Designing a minibinder for a pyrrolidone-carboxylate peptidase

The surface this binder covers is made of short strands, loops and the start of a helix. It offers a run of aliphatic side chains, an exposed tryptophan, and a tyrosine near two arginines. It belongs to a pyrrolidone-carboxylate peptidase from the Terrabacteria group, and the binder is a helical protein of 77 residues. Nothing here is measured: the structures are predictions, and every verdict on binding is computed from their interfaces.

Target sequence: MRILVTGFEPFGGATVNPASLAVQKLKTTALESVEVVTREIPTVFGKSAKAVEDAILEVSPQAVISVGQAGGTPGIRVERVALNLDDARIPDNEGSSPGDSLIDPAGPVAYWATIPVREVVDAIGKQGIPAFISYSAGTFVCNHVFYSTCNFIAKEDMPVKVGFIHVPYLPCQAVGNVQTPSMSLDCIVTALEAAVEVVARSIAGG

Starting binder: GEGSPAEDLESMMQVIQAMQRFEQKATPETEEELKRLLRKMSKKMKKEFIKQYKAADGNGFSKEQEEVIAEVLPDYL

Here is the predicted structure of the unmutated complex.
């Protein structure tokens, strides 16, 4: 069994992205037959979705979990729903900022995550790490990837589970603002390992 | 009119928010708001909602959410 986990390159003038760093450190789960395959994807509308789709075709995974940064979040956000909407408040890494536009005019207005989001949140919490179910992945490149991946899987009728997880800032990103919540890289990695383990068990056990 | 892409998106966003509120605090008020918004969806949107709900195989929805969906949209399950 293979689980694809993707992270985003740094964006917005930042030199690090906690999602990509945590994904790079991600280790295999306790399940002996599970291989975790990792990819870094560009923070660019269109190209990001294409990169994930190409990785799915190359890897042939049973699940894909994309990981992004959500500055200001005090805990791990396990995303429930992807929305058919691009509405960028900042430009992506190639200067694109689509406003109030459908990702796919012919597609459904939303997709639910097909990973077991509540069980993932519960497992992360059992590691002592704050996590919650989020009902909004935003309308920037993260949501664009989440929606586009769900839409690709649905159109191609692939037996692939899809999820998205947002992670907090690292402490080094919060140094200048005492009100900004952050989480250590080790905690973020532990949370992602717990998520992968839950997803893998749900696929193996049905 | 009902059924434009923008109207469908707004309708679904309202349902999503009501599902969140009901999950956070299951009260008669949050329950009735979710029921009202699910009933208000067009036939097209009800079919789309249930298609996606089934694709998730009920994974991660609360028991209370599942009960409301089964009560309000039984003909689509």
């Amino acid at each position: 069994m293979r689980i694809l986990v993707t992270g985003f390159e740094p964006f917005g003038g930042a030199t690090v992205n906690p999602a990509s760093l945590a994904v790079q450190k991600l280790k295999t789960t306790a399940l002996e037959s599970v291989e975790v395959v990792t990819r870094e994807i560009p923070t660019v509308f269109g190209k990001s979705a294409k990169a994930v789709e190409d990785a799915i075709l190359e890897v042939s995974p049973q699940a894909v979990i994309s990981v992004g940064q959500a500055g200001g979040t005090p805990g791990i956000r396990v995303e429930r729903v992807a929305l058919n909407l691009d509405d960028a408040r900042i430009p992506d890494n190639e200067g694109s900022s689509p406003g109030d536009s459908l990702i796919d005019p012919a597609g459904p207005v939303a997709y639910w995550a097909t990973i077991p989001v509540r069980e993932v949140v519960d497992a992360i919490g059992k590691q002592g790490i704050p996590a919650f179910i989020s009902y909004s992945a935003g309308t920037f490149v993260c949501n664009h990837v989440f929606y586009s991946t769900c839409n690709f899987i649905a159109k191609e009728d692939m037996p692939v589970k899809v999820g998205f997880i947002h992670v907090p800032y690292l402490p080094c990103q919060a140094v200048g603002n005492v009100q900004t919540p952050s989480m250590s890289l080790d905690c973020i990695v532990t949370a992602l390992e717990a998520a992968v383990e839950v997803v893998a068990r749900s696929i193996a056990g049905g | 009119g009902e059924g434009s892409p923008a109207e469908d998106l707004e309708s679904m966003m309202q349902v999503i928010q009501a599902m969140q509120r009901f999950e956070q605090k299951a009260t008669p008020e949050t329950e009735e708001e979710l029921k009202r918004l699910l009933r208000k969806m067009s036939k097209k949107m009800k079919k789309e909602f249930i298609k996606q709900y089934k694709a998730a195989d009920g994974n991660g929805f609360s028991k209370e959410q599942e009960e409301v969906i089964a009560e309000v949209l039984p003909d689509y399950l």

Every target residue named below is numbered 80 or higher, so lower numbers always belong to the binder. The binder meets the target through its first and third helices, the loop after the third, and the fourth helix. Each mutant is made from the running best, initially the starting design, and compared with it.

Binder Ser62, in the loop, only grazes the target's Arg118, while Gln65, in the fourth helix, hydrogen-bonds to Tyr135. What do S62N and Q65A do together? Predicted binding is essentially unchanged, and the starting design stays. Asn62 remains at the margin, Ala65 has no lasting contact, and packing of Met19 on Trp112 and Glu23 on Tyr135 is lost. The glutamine's hydrogen bond seems dispensable here, although the paired changes could mask each other.

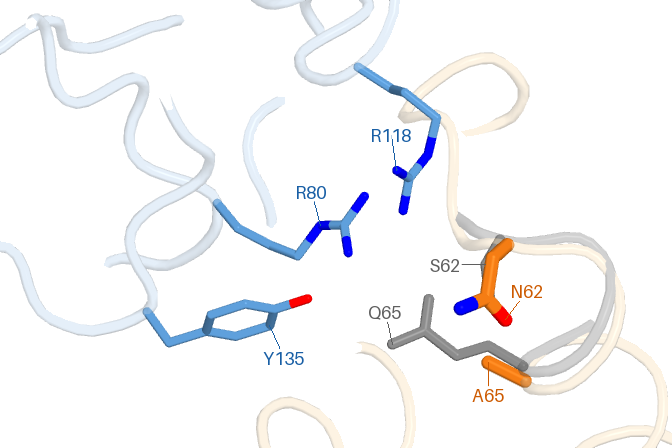
Q65A and S62N near target Arg80, Arg118 and Tyr135, with old side chains gray, new ones orange and target residues blue. Throughout, dashed lines are the polar contacts of just the one model drawn; the text follows the consensus of the predictions, so the two can differ.

Glu48, in the third helix, rests on the target's Pro108 and hydrogen-bonds to the backbone of Val109. Does removing its charge with E48Q matter? The mutant scores about level with the running best and is not kept. Glutamine preserves both interactions, which suggests that neither needs a negative charge.

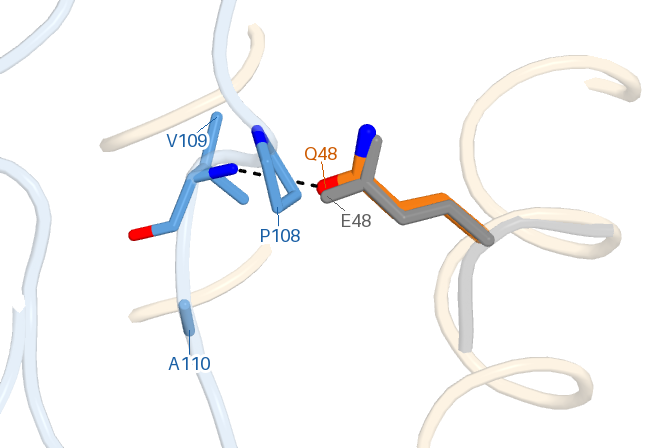
E48Q beside target Pro108, Val109 and Ala110.

What if E48G removes that side chain, with its hold on Pro108 and Val109, altogether? Computed binding again barely moves, so Glu48 stays. Gly48 makes no stable contact and Met45 leaves Val109, but binder Gln52 now packs on Trp112 and hydrogen-bonds to its backbone. Either position 48 contributes little or its neighbor compensates.

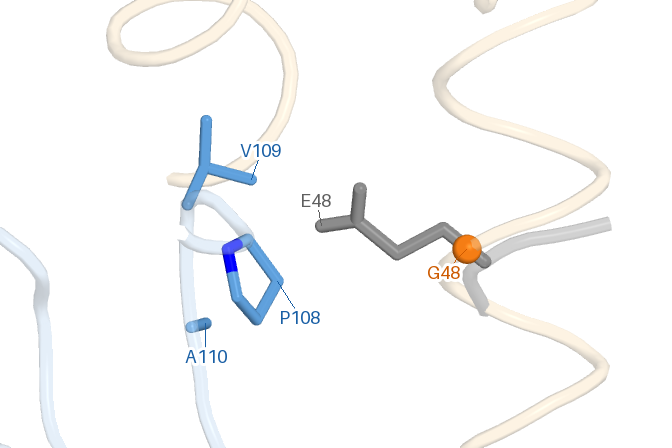
E48G beside target Pro108, Val109 and Ala110.

Tyr53, also in the third helix, just brushes the target's Trp112. How does Y53D, trading its ring for a small acid, fare? The modelled interaction is about as strong as before, and the change is dropped. Asp53 is equally peripheral, and Met45 loses its packing on Val109. A side chain so little involved can probably vary widely.

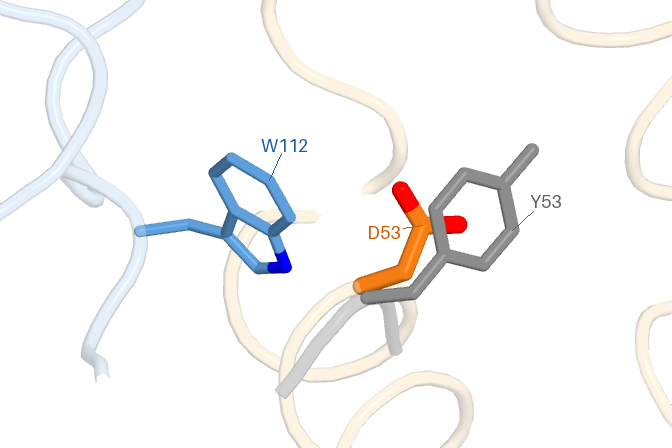
Y53D near target Trp112.

Gln20, in the first helix, lies against the target's Tyr135. What comes of Q20E, which adds a charge with little difference in shape? Predicted binding is improved, and this mutant becomes the running best. Glu20 still packs on Tyr135. Elsewhere Gln52 engages Trp112 and Gln65 hydrogen-bonds to Arg118, while Glu23 loses its salt bridge to Arg80 and Met45 its contact with Val109. Extra negative charge may suit the arginine-bearing end of the site, though Glu20 forms no salt bridge itself.

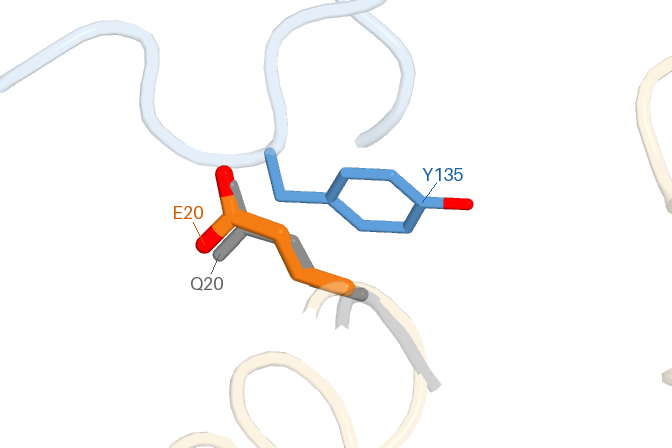
Q20E against target Tyr135.

Asn59, in the binder's loop, packs on the target's Pro116. What happens when N59S shortens it? Computed binding goes up, and the change is carried forward. Ser59 hydrogen-bonds to Arg80 through both side chain and backbone, and makes a backbone-to-backbone hydrogen bond with Val117. Ala56 settles on Trp112 and Glu48 bonds to the Val109 backbone, although Ile16 leaves Trp112 and Gln52 loses its bonds to the target backbone. The smaller residue probably lets the loop sit close enough for these new polar contacts.

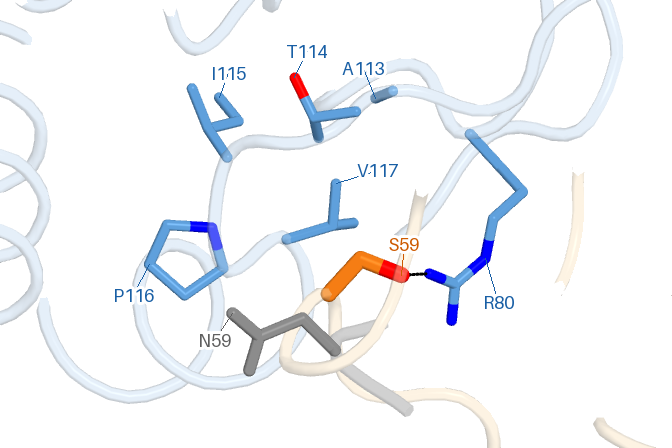
N59S among target Arg80, Ala113, Thr114, Ile115, Pro116 and Val117.

Nearby, Ser62 still makes only glancing contact with the target's Arg118. Does the added methyl group of S62T make a difference? Predicted binding holds steady, and serine stays. Thr62 is just as loosely involved, so the methyl group apparently finds nothing to pack against.

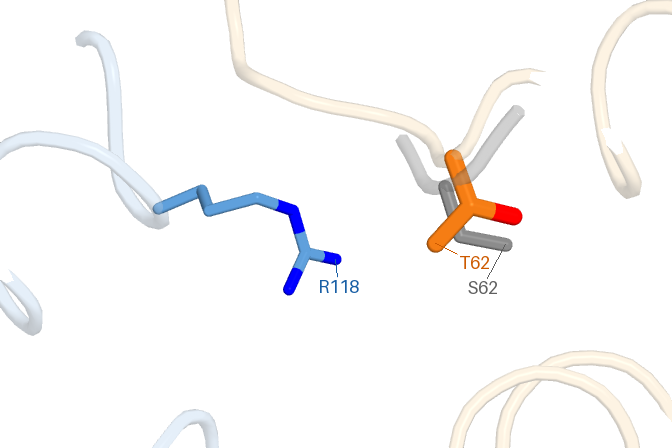
S62T near target Arg118.

Glu23, in the first helix, forms a salt bridge with the target's Arg118 and both packs on and hydrogen-bonds to Tyr135. Gln52, in the third, leans on Tyr111. What follows from shortening both with E23D and Q52T? The modelled interaction gets stronger, and both changes enter the running best. Asp23 keeps the glutamate's contacts, and Thr52 touches Pro108 as well as Tyr111. Ser59 gains a hydrogen bond to the Ala113 backbone, while Gly60 loses its bond to Arg80. Shorter side chains may allow a snugger fit, but neither change can be credited alone.

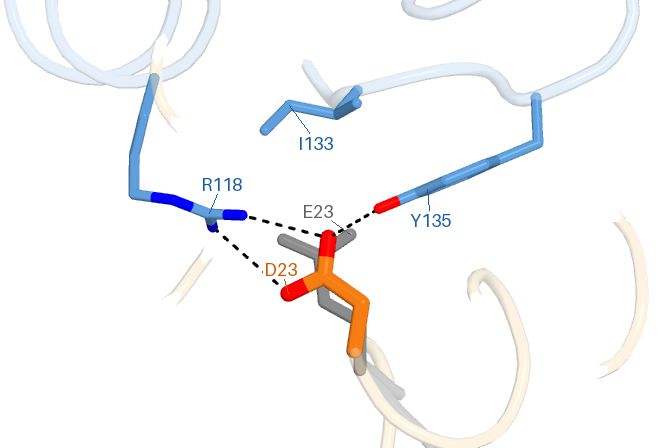
E23D with target Arg118, Ile133 and Tyr135.

In the loop, Phe61 packs on the target's Arg80 and Trp112, while Ser62 skims Arg118. How does the pair F61M and S62K compare? It scores below the running best and is discarded. Met61 keeps Trp112 but not Arg80, Lys62 hardly reaches Arg118, and Ser59 loses its bond to Ala113, though Gly60 regains Arg80. Losing the ring could be responsible, as could a positive charge near arginine; this mutant cannot separate the two.

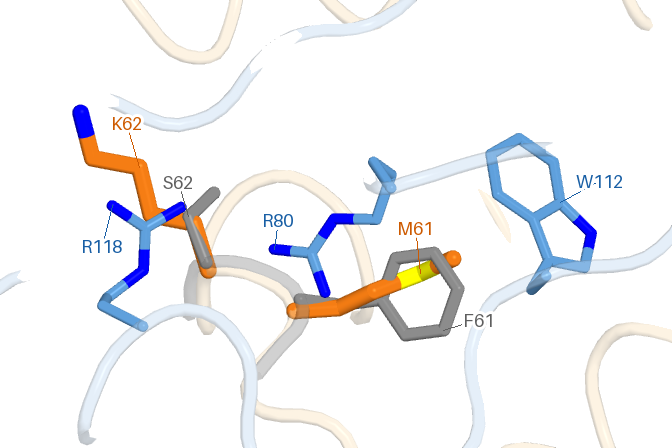
F61M and S62K near target Arg80, Trp112 and Arg118.

Asp8, early in the first helix, scarcely meets the target's Val109. What does lengthening it with D8E do? There is no real shift in computed binding, so Asp8 remains. Glu8 is no more engaged, and although Met19 picks up Tyr135, Met45 and Ala56 lose their packing. Neither acid seems to offer much to a nonpolar valine.

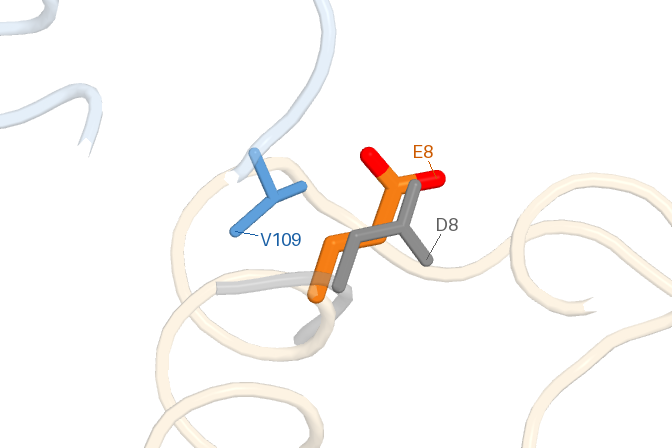
D8E near target Val109.

Ala56, in the third helix, sits against the target's Trp112. What is the effect of A56V, a bigger nonpolar side chain? Predicted binding is reduced, and alanine stays. Val56 still packs on Trp112, but Ser59 loses its hydrogen bonds to Arg80 and Ala113, while Gly60 regains Arg80. The branched side chain probably crowds a tight spot and displaces the loop, and valine is also less comfortable in a helix.

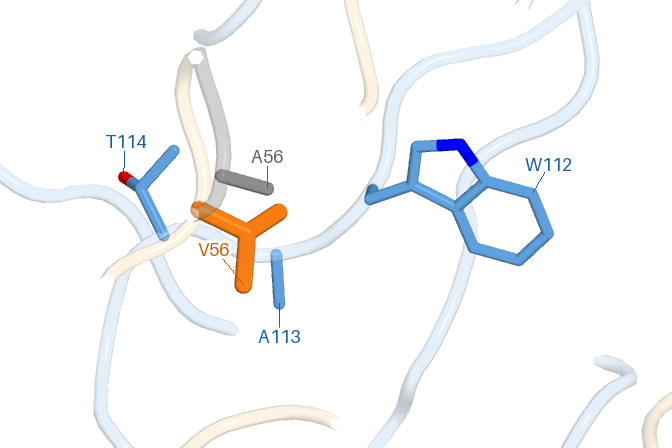
A56V beside target Trp112, Ala113 and Thr114.

F61L, made alone, puts an aliphatic side chain in place of the ring that touches the target's Arg80 and Trp112. How does it do? Computed binding goes down sharply, so Phe61 is retained. Leu61 holds Arg80 but misses Trp112. Ser59 loses its side-chain bond to Arg80 and its contacts with Ala113 and Thr114, and new contacts from Met19 and Gly60 do not make up for it. Methionine and leucine each keep only one partner, suggesting that the broad, flat ring is what spans both and steadies the loop.

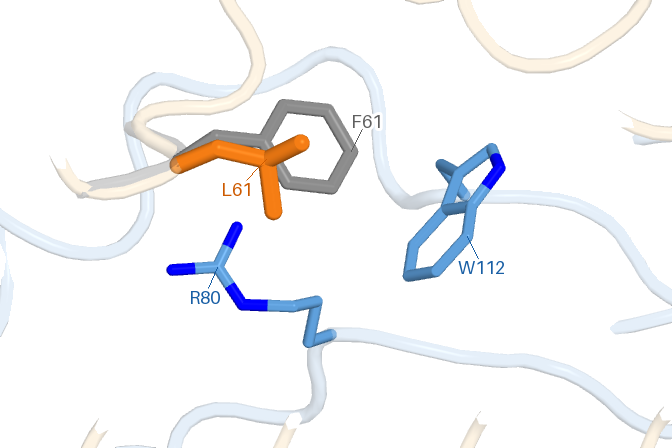
F61L with target Arg80 and Trp112.

Back at Ala56, whose methyl group meets the target's Trp112, what does the polar ring of A56H bring? The modelled interaction gets much weaker, and the mutant is set aside. His56 only brushes Trp112, Ala113 and Thr114. Elsewhere contacts are actually gained, including a salt bridge from Asp23 to Arg80, so they do not explain the size of the drop. Taken with valine, the result suggests that this position has room only for something small.

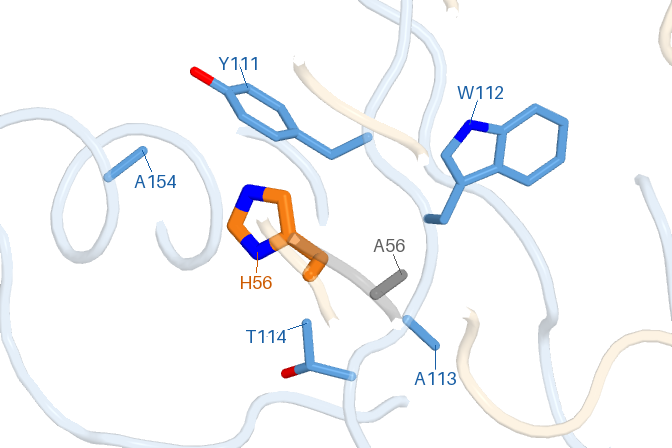
A56H near target Tyr111, Trp112, Ala113, Thr114 and Ala154.

Gln65 hydrogen-bonds to the target's Tyr135. What happens when Q65R puts a long, basic side chain there? Predicted binding is reduced, and glutamine stays. Arg65 loses that bond and lies close to the like-charged Arg80. The Asp23 salt bridge to Arg118, the Ser59 side-chain bond to Arg80 and the Met45 packing also go, while Pro5 and Tyr53 gain contacts. Since alanine was tolerated here in an earlier pair, repulsion is a likelier cause than the missing bond to Tyr135.

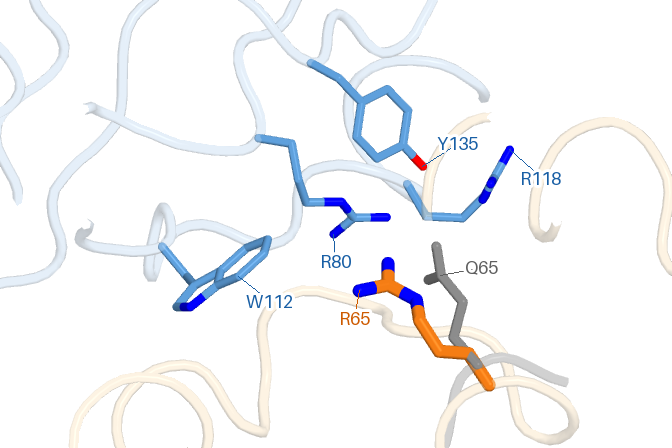
Q65R among target Arg80, Trp112, Arg118 and Tyr135.

Pro5, at the start of the first helix, now has only a faint contact with the target's Leu102. Does P5E alter the picture? The mutant scores about the same as the running best, which stays in place. Glu5 does pack on Leu102, but a contact at this edge of the site appears to count for little.

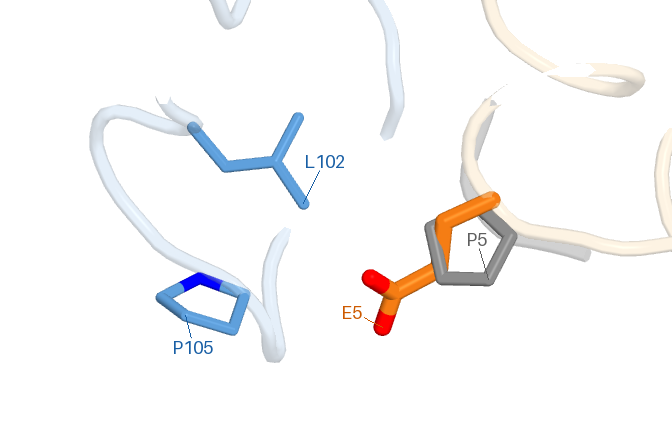
P5E near target Leu102 and Pro105.

Met19, in the first helix, packs on the target's Trp112. How does the large aromatic side chain of M19W fare? Computed binding goes down, and methionine is kept. Trp19 reaches both Trp112 and Tyr135, and Gly60 regains Arg80, but the hydrogen bonds from Gln65 to Tyr135 and from Ser59 to Ala113 disappear. The rigid ring may gain its packing by disturbing polar contacts that flexible methionine leaves intact.

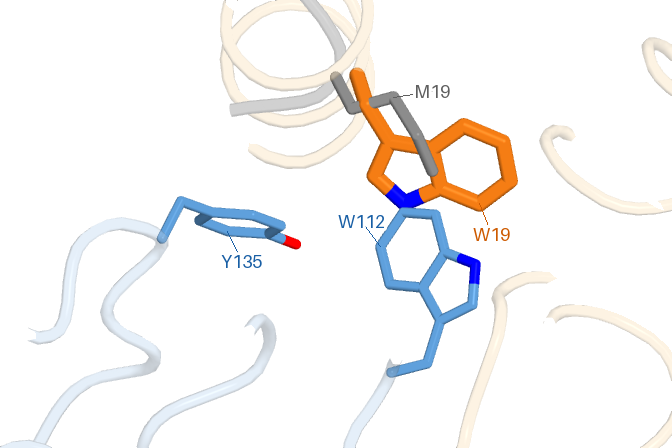
M19W with target Trp112 and Tyr135.

Thr52 rests on the target's Pro108 and Tyr111, and Gln65 bonds to Tyr135. What do T52N and Q65M produce together? The modelled interaction gets weaker, so neither is adopted. Asn52 keeps Tyr111 and hydrogen-bonds to the Ala110 backbone but gives up Pro108, and Met65 barely reaches Tyr135. Met45 leaves Val109, Ser59 loses Ala113, and Gly60 regains Arg80. Lost packing at position 52 is a plausible cause, but the two changes are not tested apart.

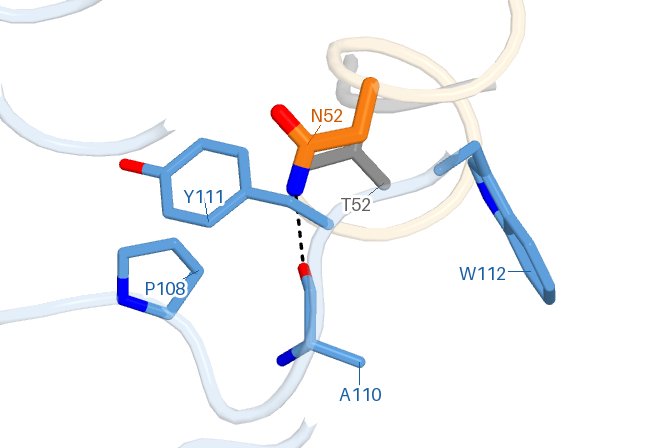
T52N beside target Pro108, Ala110, Tyr111 and Trp112.

The best design overall carries Q20E, E23D, Q52T and N59S. It scores far above the starting design, and its interface is predicted with confidence.

Final binder: GEGSPAEDLESMMQVIQAMERFDQKATPETEEELKRLLRKMSKKMKKEFIKTYKAADGSGFSKEQEEVIAEVLPDYL

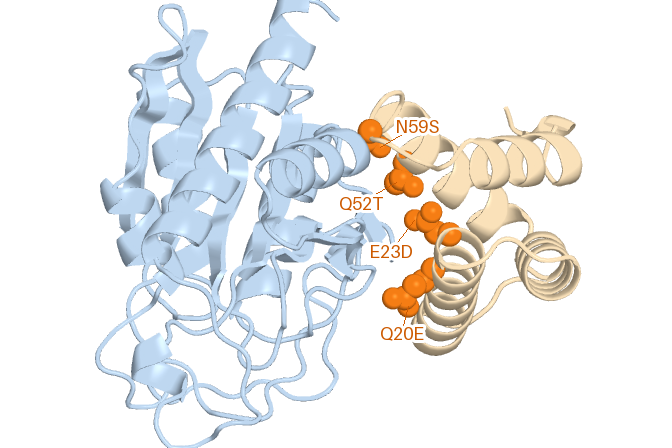
The final complex, with the target pale blue, the binder pale orange and side chains that differ from the start as orange spheres.

What, then, does this target want? The predictions favor nonpolar side chains over its Val81, Leu83, Leu85 and Val109, supplied by binder Leu9, Met12, Met13, Ile16 and Met45, though none of these is varied here. Around the target's Trp112, where binder Phe49 also packs, they favor a close fit: flexible methionine at 19, small alanine at 56 and a phenylalanine ring at 61 that also reaches Arg80.

Toward the target's Arg80, Arg118 and Tyr135, the predictions favor acids at binder positions 20 and 23, and a small serine at 59 that hydrogen-bonds to Arg80 and the target backbone. Threonine at 52 covers Pro108 and Tyr111, although its predicted benefit is seen only together with Asp23. Binder positions 5, 8, 48 and 53 tolerate the changes tried, and 62 accepts small neutral residues. The things to avoid are extra bulk at 19 or 56, loss of the ring at 61, and positive charge at 65, beside the target's arginines.